# Designing a nanobody against a DUF2188 domain

The target is a DUF2188 domain-containing protein from Pseudomonadota.

Target sequence: MARAQYFVVHHQGQWKISFDGKHYGPYDTQKAAIKVAVETAHTSGKNGHDAQVLVQGTDSKFRTEWTYGNDPYPPKG

Starting nanobody, numbered sequentially rather than by an antibody scheme: QVQLVESGGGLVQVGGSLRLSCVVSGSTFNSYNMGWYRQAPGKRREMVADIKIMGDTEYAGSVKGRFTISRDNAKKTSYLQMNNVKPEDTGVYYCRLLTDGDYWGQGTQVTVSS

Predicted starting complex, target first:
Amino acid sequence: MARAQYFVVHHQGQWKISFDGKHYGPYDTQKAAIKVAVETAHTSGKNGHDAQVLVQGTDSKFRTEWTYGNDPYPPKG
Amino acid sequence: QVQLVESGGGLVQVGGSLRLSCVVSGSTFNSYNMGWYRQAPGKRREMVADIKIMGDTEYAGSVKGRFTISRDNAKKTSYLQMNNVKPEDTGVYYCRLLTDGDYWGQGTQVTVSS
Repeated sequence: MARAQYFVVHHQGQWKISFDGKHYGPYDTQKAAIKVAVETAHTSGKNGHDAQVLVQGTDSKFRTEWTYGNDPYPPKG
Repeated sequence: QVQLVESGGGLVQVGGSLRLSCVVSGSTFNSYNMGWYRQAPGKRREMVADIKIMGDTEYAGSVKGRFTISRDNAKKTSYLQMNNVKPEDTGVYYCRLLTDGDYWGQGTQVTVSS
């Protein structure tokens, strides 16, 4: 089972999703980026990957936001 | 303003094919997931297919193997290729662009006749 990590980052003044060395976006808000990342990770998890979404905090450290198989889909608020 | 316009609907015979298009304006199209949904009279709107920003796809079980979703980021267009259509495919087909507020098209009618 391949691991798939979707990082929601603040990059060059904008919210983006980082995956496999590429940035996707930009998004107007962190919430918008998280929503897209969770939707994408959910499909990846259904396809057999160990999928999770991580979000960059104000300390620039990442926190796990959503993990396929551990958190509900669609996510609760 | 973000606008989604569906086209390509119409009358199609059982077993036939039809290609739906959804043209999106006013957004950064390639940053968002795209989907096709349908609604038959008296039923809830249901997911038919979606395509993620990285190209992964999902299909409703009832259309898997018969329908294909695709996207052309240069044309800001999503396509739904409908093959081997059945009477239960009749309904209004809506495209969806997932943003902070979710955007939907106006719908295009597909009617499958025998």

All structures and binding outcomes here are computed, not measured.

## Step 1: S31Y and N33D

Do S31Y and N33D, both in CDR1, make the nanobody a less effective binder?

Result: Yes, predicted binding falls, and no reliable pose emerges. Binder S31 lies against target G25 and Y27, hydrogen-bonding to both, while binder N33 hydrogen-bonds to target E39. An aspartate might repel that glutamate, but the two mutations cannot be judged separately.

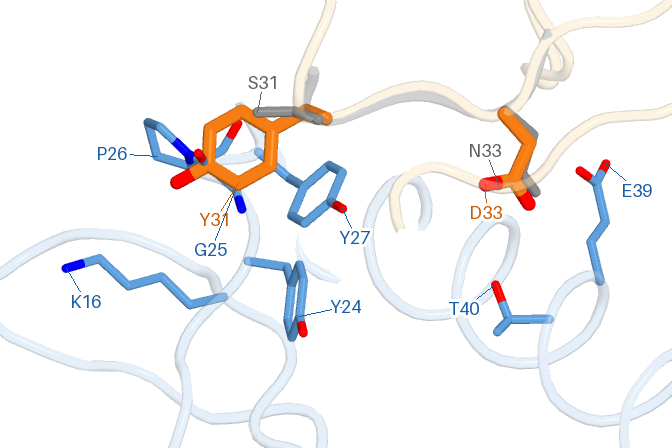
S31Y and N33D overlaid on the earlier pose near target G25, Y27 and E39, with old side chains gray, new ones orange and target residues blue. The close-ups each come from a single predicted structure, whose polar contacts are dashed; the text counts only contacts that most of the models share.

## Step 2: S31E

How does S31E affect affinity?

Result: Predicted affinity increases. The glutamate gives up serine's hydrogen bond to the target's G25 backbone, but keeps the backbone bond to Y27 and reaches Y24. Binder L98 and D100 gain packing on target V36 and Y27. The added packing may outweigh a new approach between like charges, binder D50 and target E39. This variant becomes the current lead.

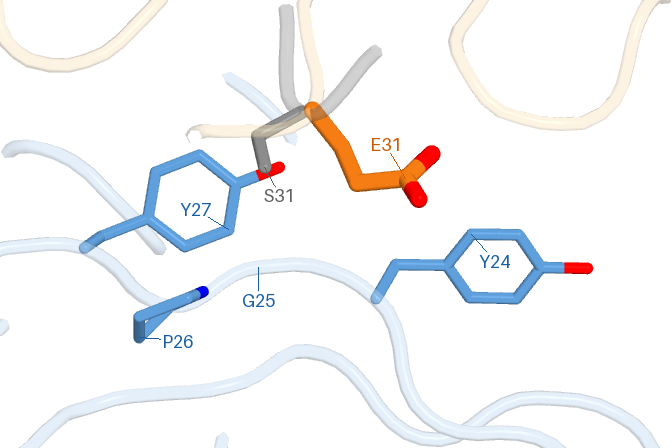
S31E beside target Y24, G25, P26 and Y27.

## Step 3: M54D

Would M54D, in CDR2, hold the target more firmly than the current lead does?

Result: No, far less firmly in the prediction. Binder M54 rests against target Y6, F19 and Y24, an aromatic patch where shedding water would probably cost a carboxylate dearly. The variant has no dependable pose.

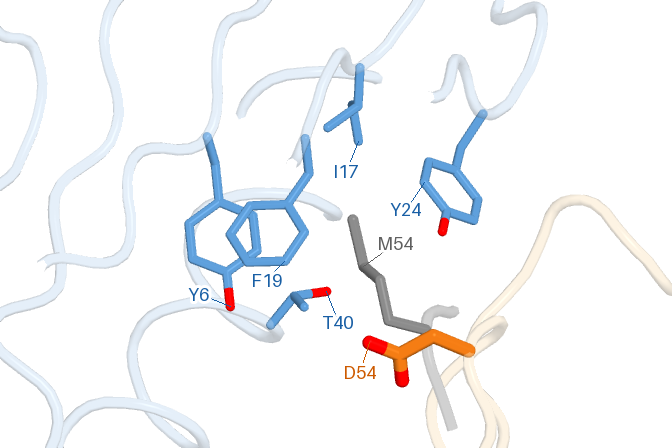
M54D overlaid on the earlier pose near target Y6, F19 and Y24.

## Step 4: E58K

Should E58K, in CDR2, go into an affinity-maturation round?

Result: No; it is predicted to undermine binding severely, with no convincing placement on the target. Binder E58 hydrogen-bonds to target T43 and forms a salt bridge with K46. Lysine would presumably turn that attraction into repulsion.

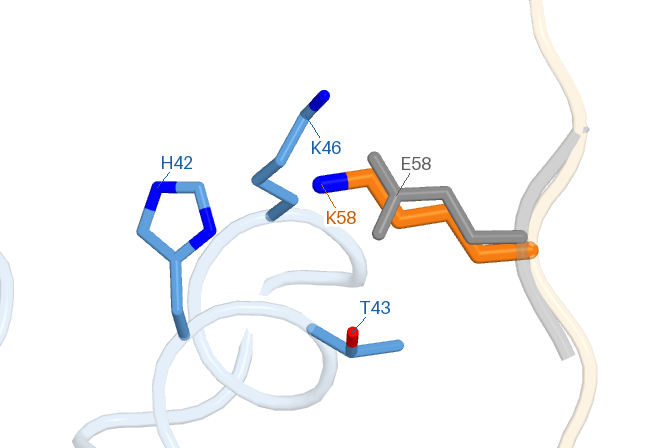
E58K overlaid on the earlier pose near target H42, T43 and K46.

## Step 5: E31F and M54Y

Is the variant with E31F and M54Y predicted to strengthen or weaken binding?

Result: To weaken it greatly, leaving the pose uncertain. Both original side chains touch target Y24, so two rigid rings might crowd this area. Either mutation could also be responsible alone.

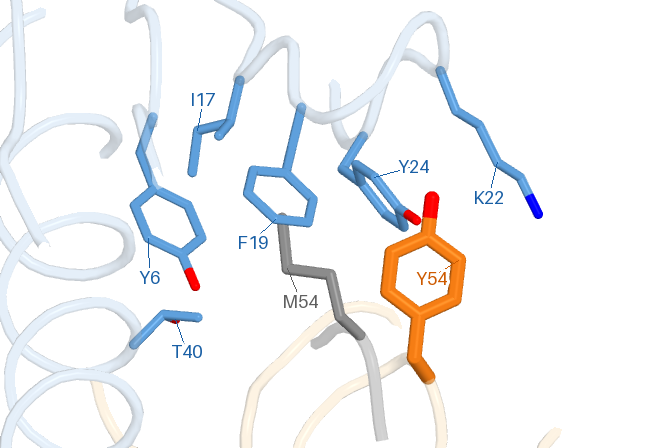
M54Y overlaid on the earlier pose near target Y6, F19 and Y24.

## Step 6: M54D and R96Q

Does pairing M54D with R96Q, in CDR3, make the binder less effective?

Result: Yes, far less effective in the model, which finds no reliable pose. Glutamine cannot reproduce binder R96's salt bridge to target E39. However, M54D alone already causes a large drop, so we learn little about R96Q.

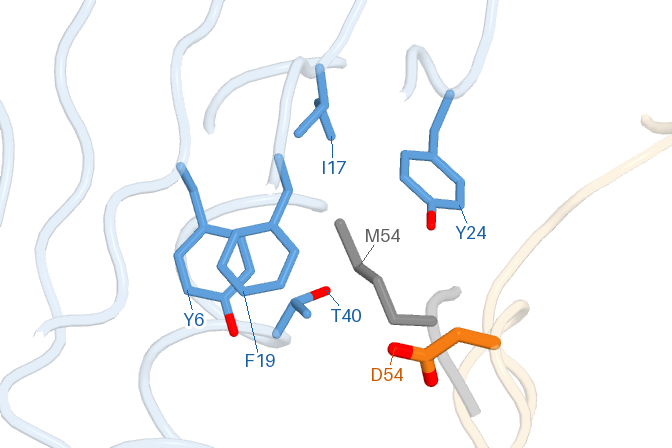
M54D overlaid on the earlier pose near target Y6, I17, F19 and Y24.

## Step 7: R96S

What does R96S do to affinity?

Result: Predicted affinity decreases, and the pose becomes uncertain. Binder R96 sits near the like-charged target K35 but pairs with E39. Serine removes both interactions, which suggests that the salt bridge is worth more than the repulsion costs.

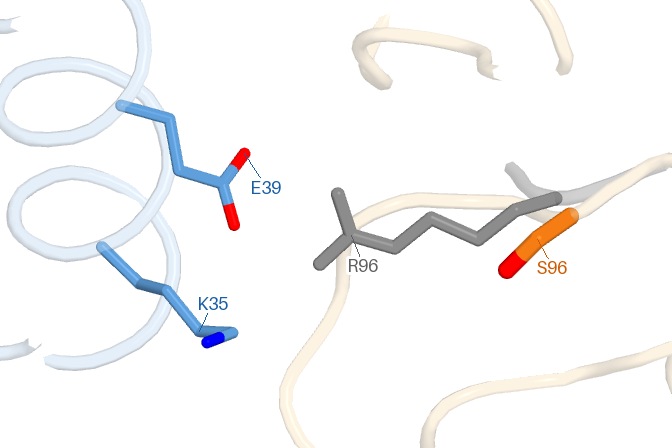
R96S with target K35 and E39.

## Step 8: E31Y and R96H

Do E31Y and R96H together give a firmer grip than the current lead's?

Result: No, the predicted grip is weaker. Binder Y31 keeps the glutamate's contacts with target Y24, G25 and Y27, whereas H96 makes no lasting contact. Binder Y32 and T99 gain contacts, while E58 and L98 lose some packing. The missing bridge to target E39 is a plausible cause, though it is not isolated here.

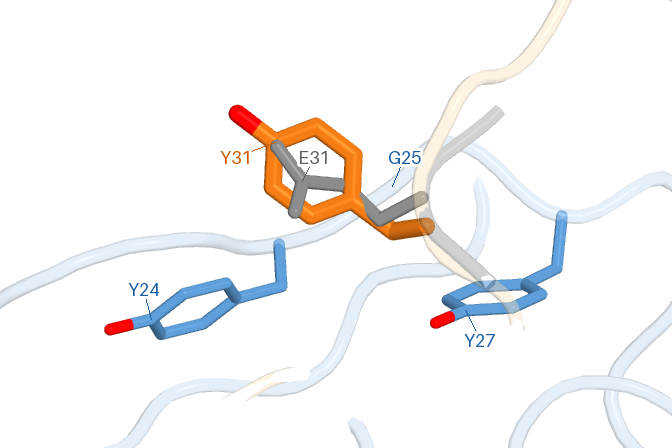
E31Y beside target Y24, G25 and Y27.

## Step 9: N30T and N33R

Do N30T and N33R, in CDR1, belong in a maturation round?

Result: No; they are predicted to harm binding badly, and no credible pose remains. Binder N30 only grazes target P26, but N33 hydrogen-bonds to T40 and the V36 backbone in the current lead. Arginine may be too long for that spot against the helix, although N30T could contribute.

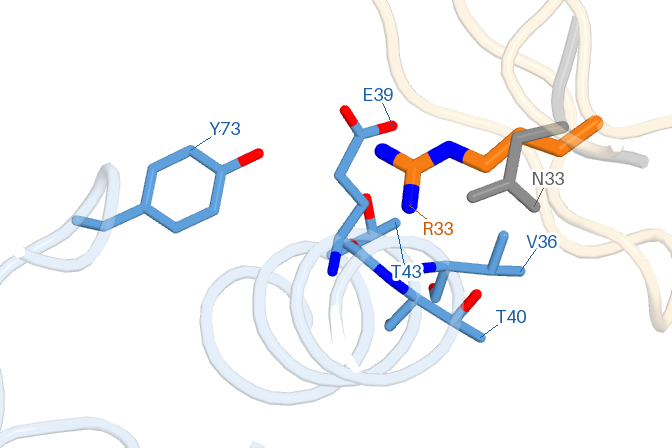
N33R overlaid on the earlier pose near target V36, E39, T40 and T43.

## Step 10: R96E

Should we expect R96E to strengthen or weaken binding?

Result: It is predicted to weaken it sharply, with no trustworthy pose. Glutamate might attract target K35, but it would face E39 with a like charge. The drop is larger than with serine, consistent with repulsion adding to the loss of the salt bridge.

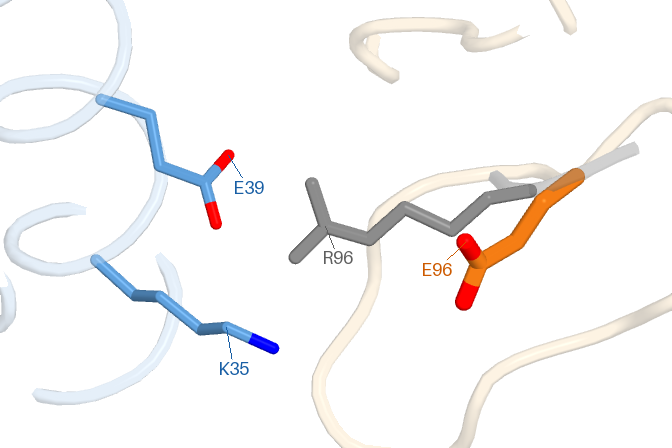
R96E with target K35 and E39.

## Step 11: D100S

Does D100S, in CDR3, make the binder less effective?

Result: No, it is predicted to be far more effective. Binder D100 hydrogen-bonds to the backbone of target D28, but brings the two negative side chains close. Serine keeps the bond and probably helps by removing the repulsion, despite losing packing on target Y27.

Elsewhere, binder K52 gains a salt bridge to target E39, I53 reaches I17, and M54 trades Y24 for T40. The current lead now carries S31E and D100S.

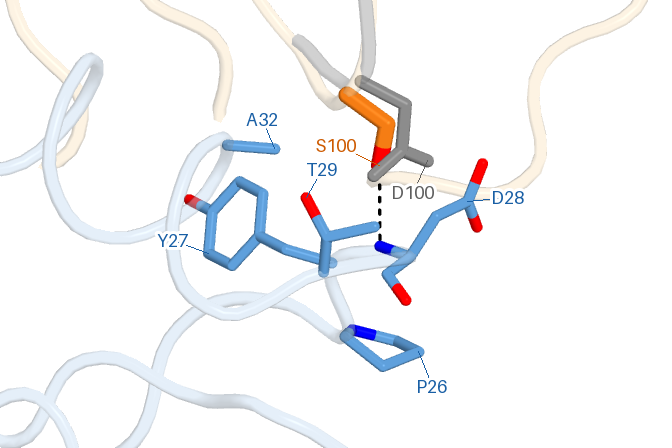
D100S near target Y27, D28 and A32.

## Step 12: E31D and M54A

How do E31D and M54A together affect affinity?

Result: Predicted affinity increases. In the current lead, binder E31 forms a salt bridge with target K22. The shorter aspartate loses it, but stays on Y24 and hydrogen-bonds to the G25 backbone and, through its own backbone, to Y27.

Binder A54 keeps contact with target F19 while releasing Y6 and T40. Binder K52 and D56 gain hydrogen bonds to target T43 and S44, perhaps because CDR2 settles closer. Neither mutation can take the credit alone, and both join the current lead.

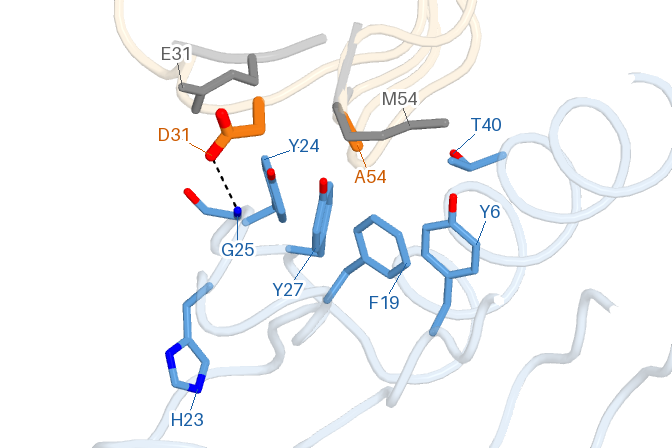
E31D and M54A near target F19, Y24, G25 and Y27.

## Step 13: Y32F

Does Y32F, in CDR1, hold the target more firmly than the current lead?

Result: No, about as firmly in the prediction. Neither ring makes a persistent contact with the target, so the hydroxyl seems to matter little. The current lead keeps its tyrosine.

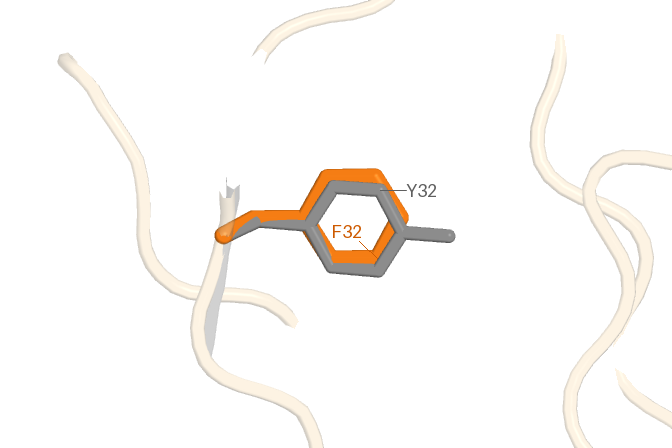
Y32F, with no target residue close enough to draw.

## Step 14: I53K

Should I53K, in CDR2, go forward into maturation?

Result: No; predicted binding suffers greatly, and the model cannot settle on a pose. Binder I53 nestles among target I17, Y24, V36 and T40, between strands and helix. Lysine would probably bury an unpaired charge in this largely nonpolar site.

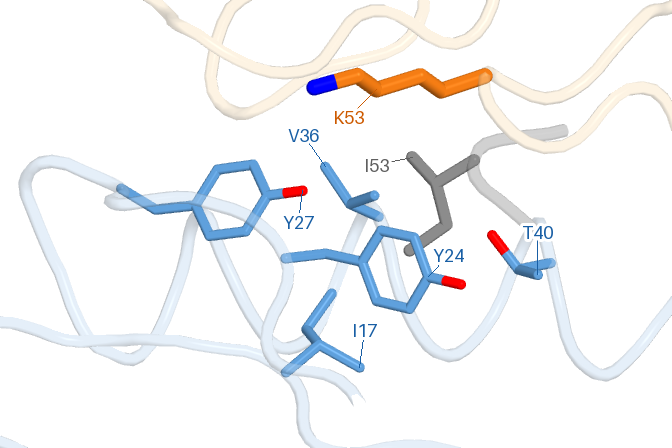
I53K overlaid on the earlier pose near target I17, Y24, V36 and T40.

## Step 15: A54D

Is A54D predicted to strengthen or weaken binding?

Result: To weaken it greatly, again without a reliable pose. Binder A54 touches target F19. Since both methionine and alanine are accommodated here, aspartate's charge is a likelier problem than its size.

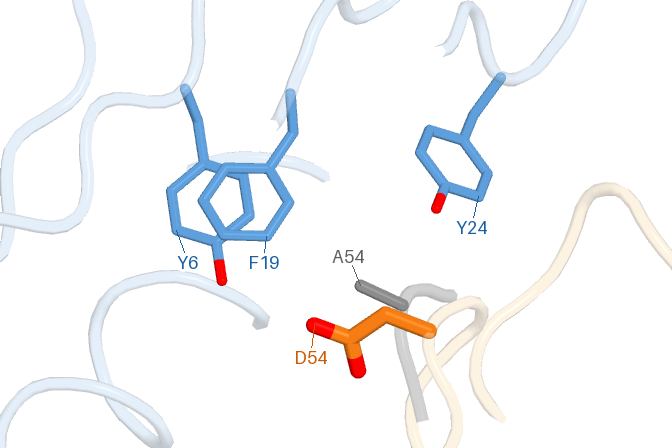
A54D overlaid on the earlier pose near target Y6, F19 and Y24.

## Step 16: D31S and T99N

Do D31S, in CDR1, and T99N, in CDR3, make the binder less effective?

Result: Yes, predicted binding is far weaker. Binder S31 retains the hydrogen bonds to target G25 and Y27 but leaves Y24. Binder T99 only brushes the target, whereas N99 packs on V36 and hydrogen-bonds to E39.

Meanwhile, binder R96 loses its bridge to target E39, N33 its bond to the V36 backbone, and I53 its packing on T40. The new asparagine may displace more valuable partners, but its effect cannot be separated from that of D31S.

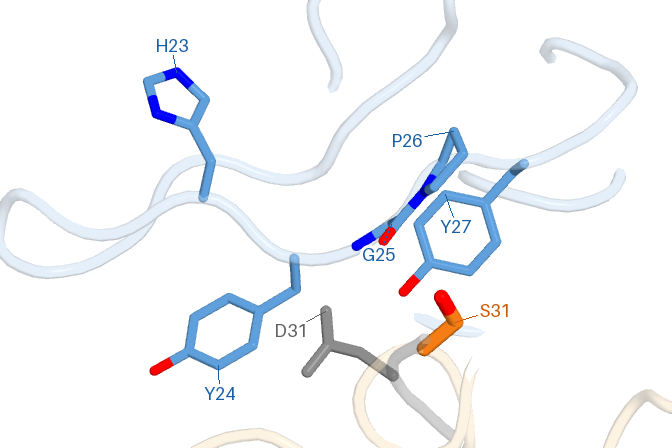
D31S beside target Y24, G25 and Y27.

## What this target wants

The best design comes from step 12 and differs from the start by S31D, M54A and D100S. Its predicted binding is far better, and its interface is modelled with confidence.

Final sequence: QVQLVESGGGLVQVGGSLRLSCVVSGSTFNDYNMGWYRQAPGKRREMVADIKIAGDTEYAGSVKGRFTISRDNAKKTSYLQMNNVKPEDTGVYYCRLLTSGDYWGQGTQVTVSS

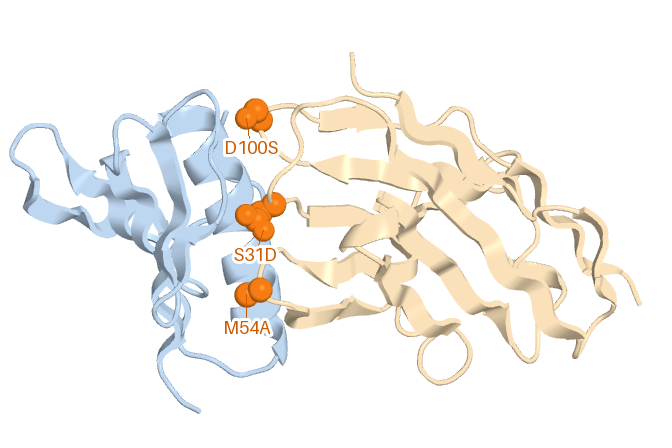
The final complex, with the target pale blue, the binder pale orange and the changed side chains as orange spheres.

Along the target's helix, the predictions favor complementary charges: binder K52 and R96 pair with E39, E58 with K46, and D102 with K35. Binder N33 adds hydrogen bonds, and L98 adds nonpolar packing.

Between helix and strands, they favor a hydrophobic residue at binder position 53 and a nonpolar one at 54, where alanine suffices alongside D31. At the target's loop, they favor an acidic residue at binder position 31 that reaches Y24, and a small, neutral hydrogen-bonding residue at 100, facing D28.

They argue against lysine at binder position 53, aspartate at 54, reversing the charge at 58, and replacing R96. Changes at 33 and 99 also call for caution, though these appear only in combination with other mutations.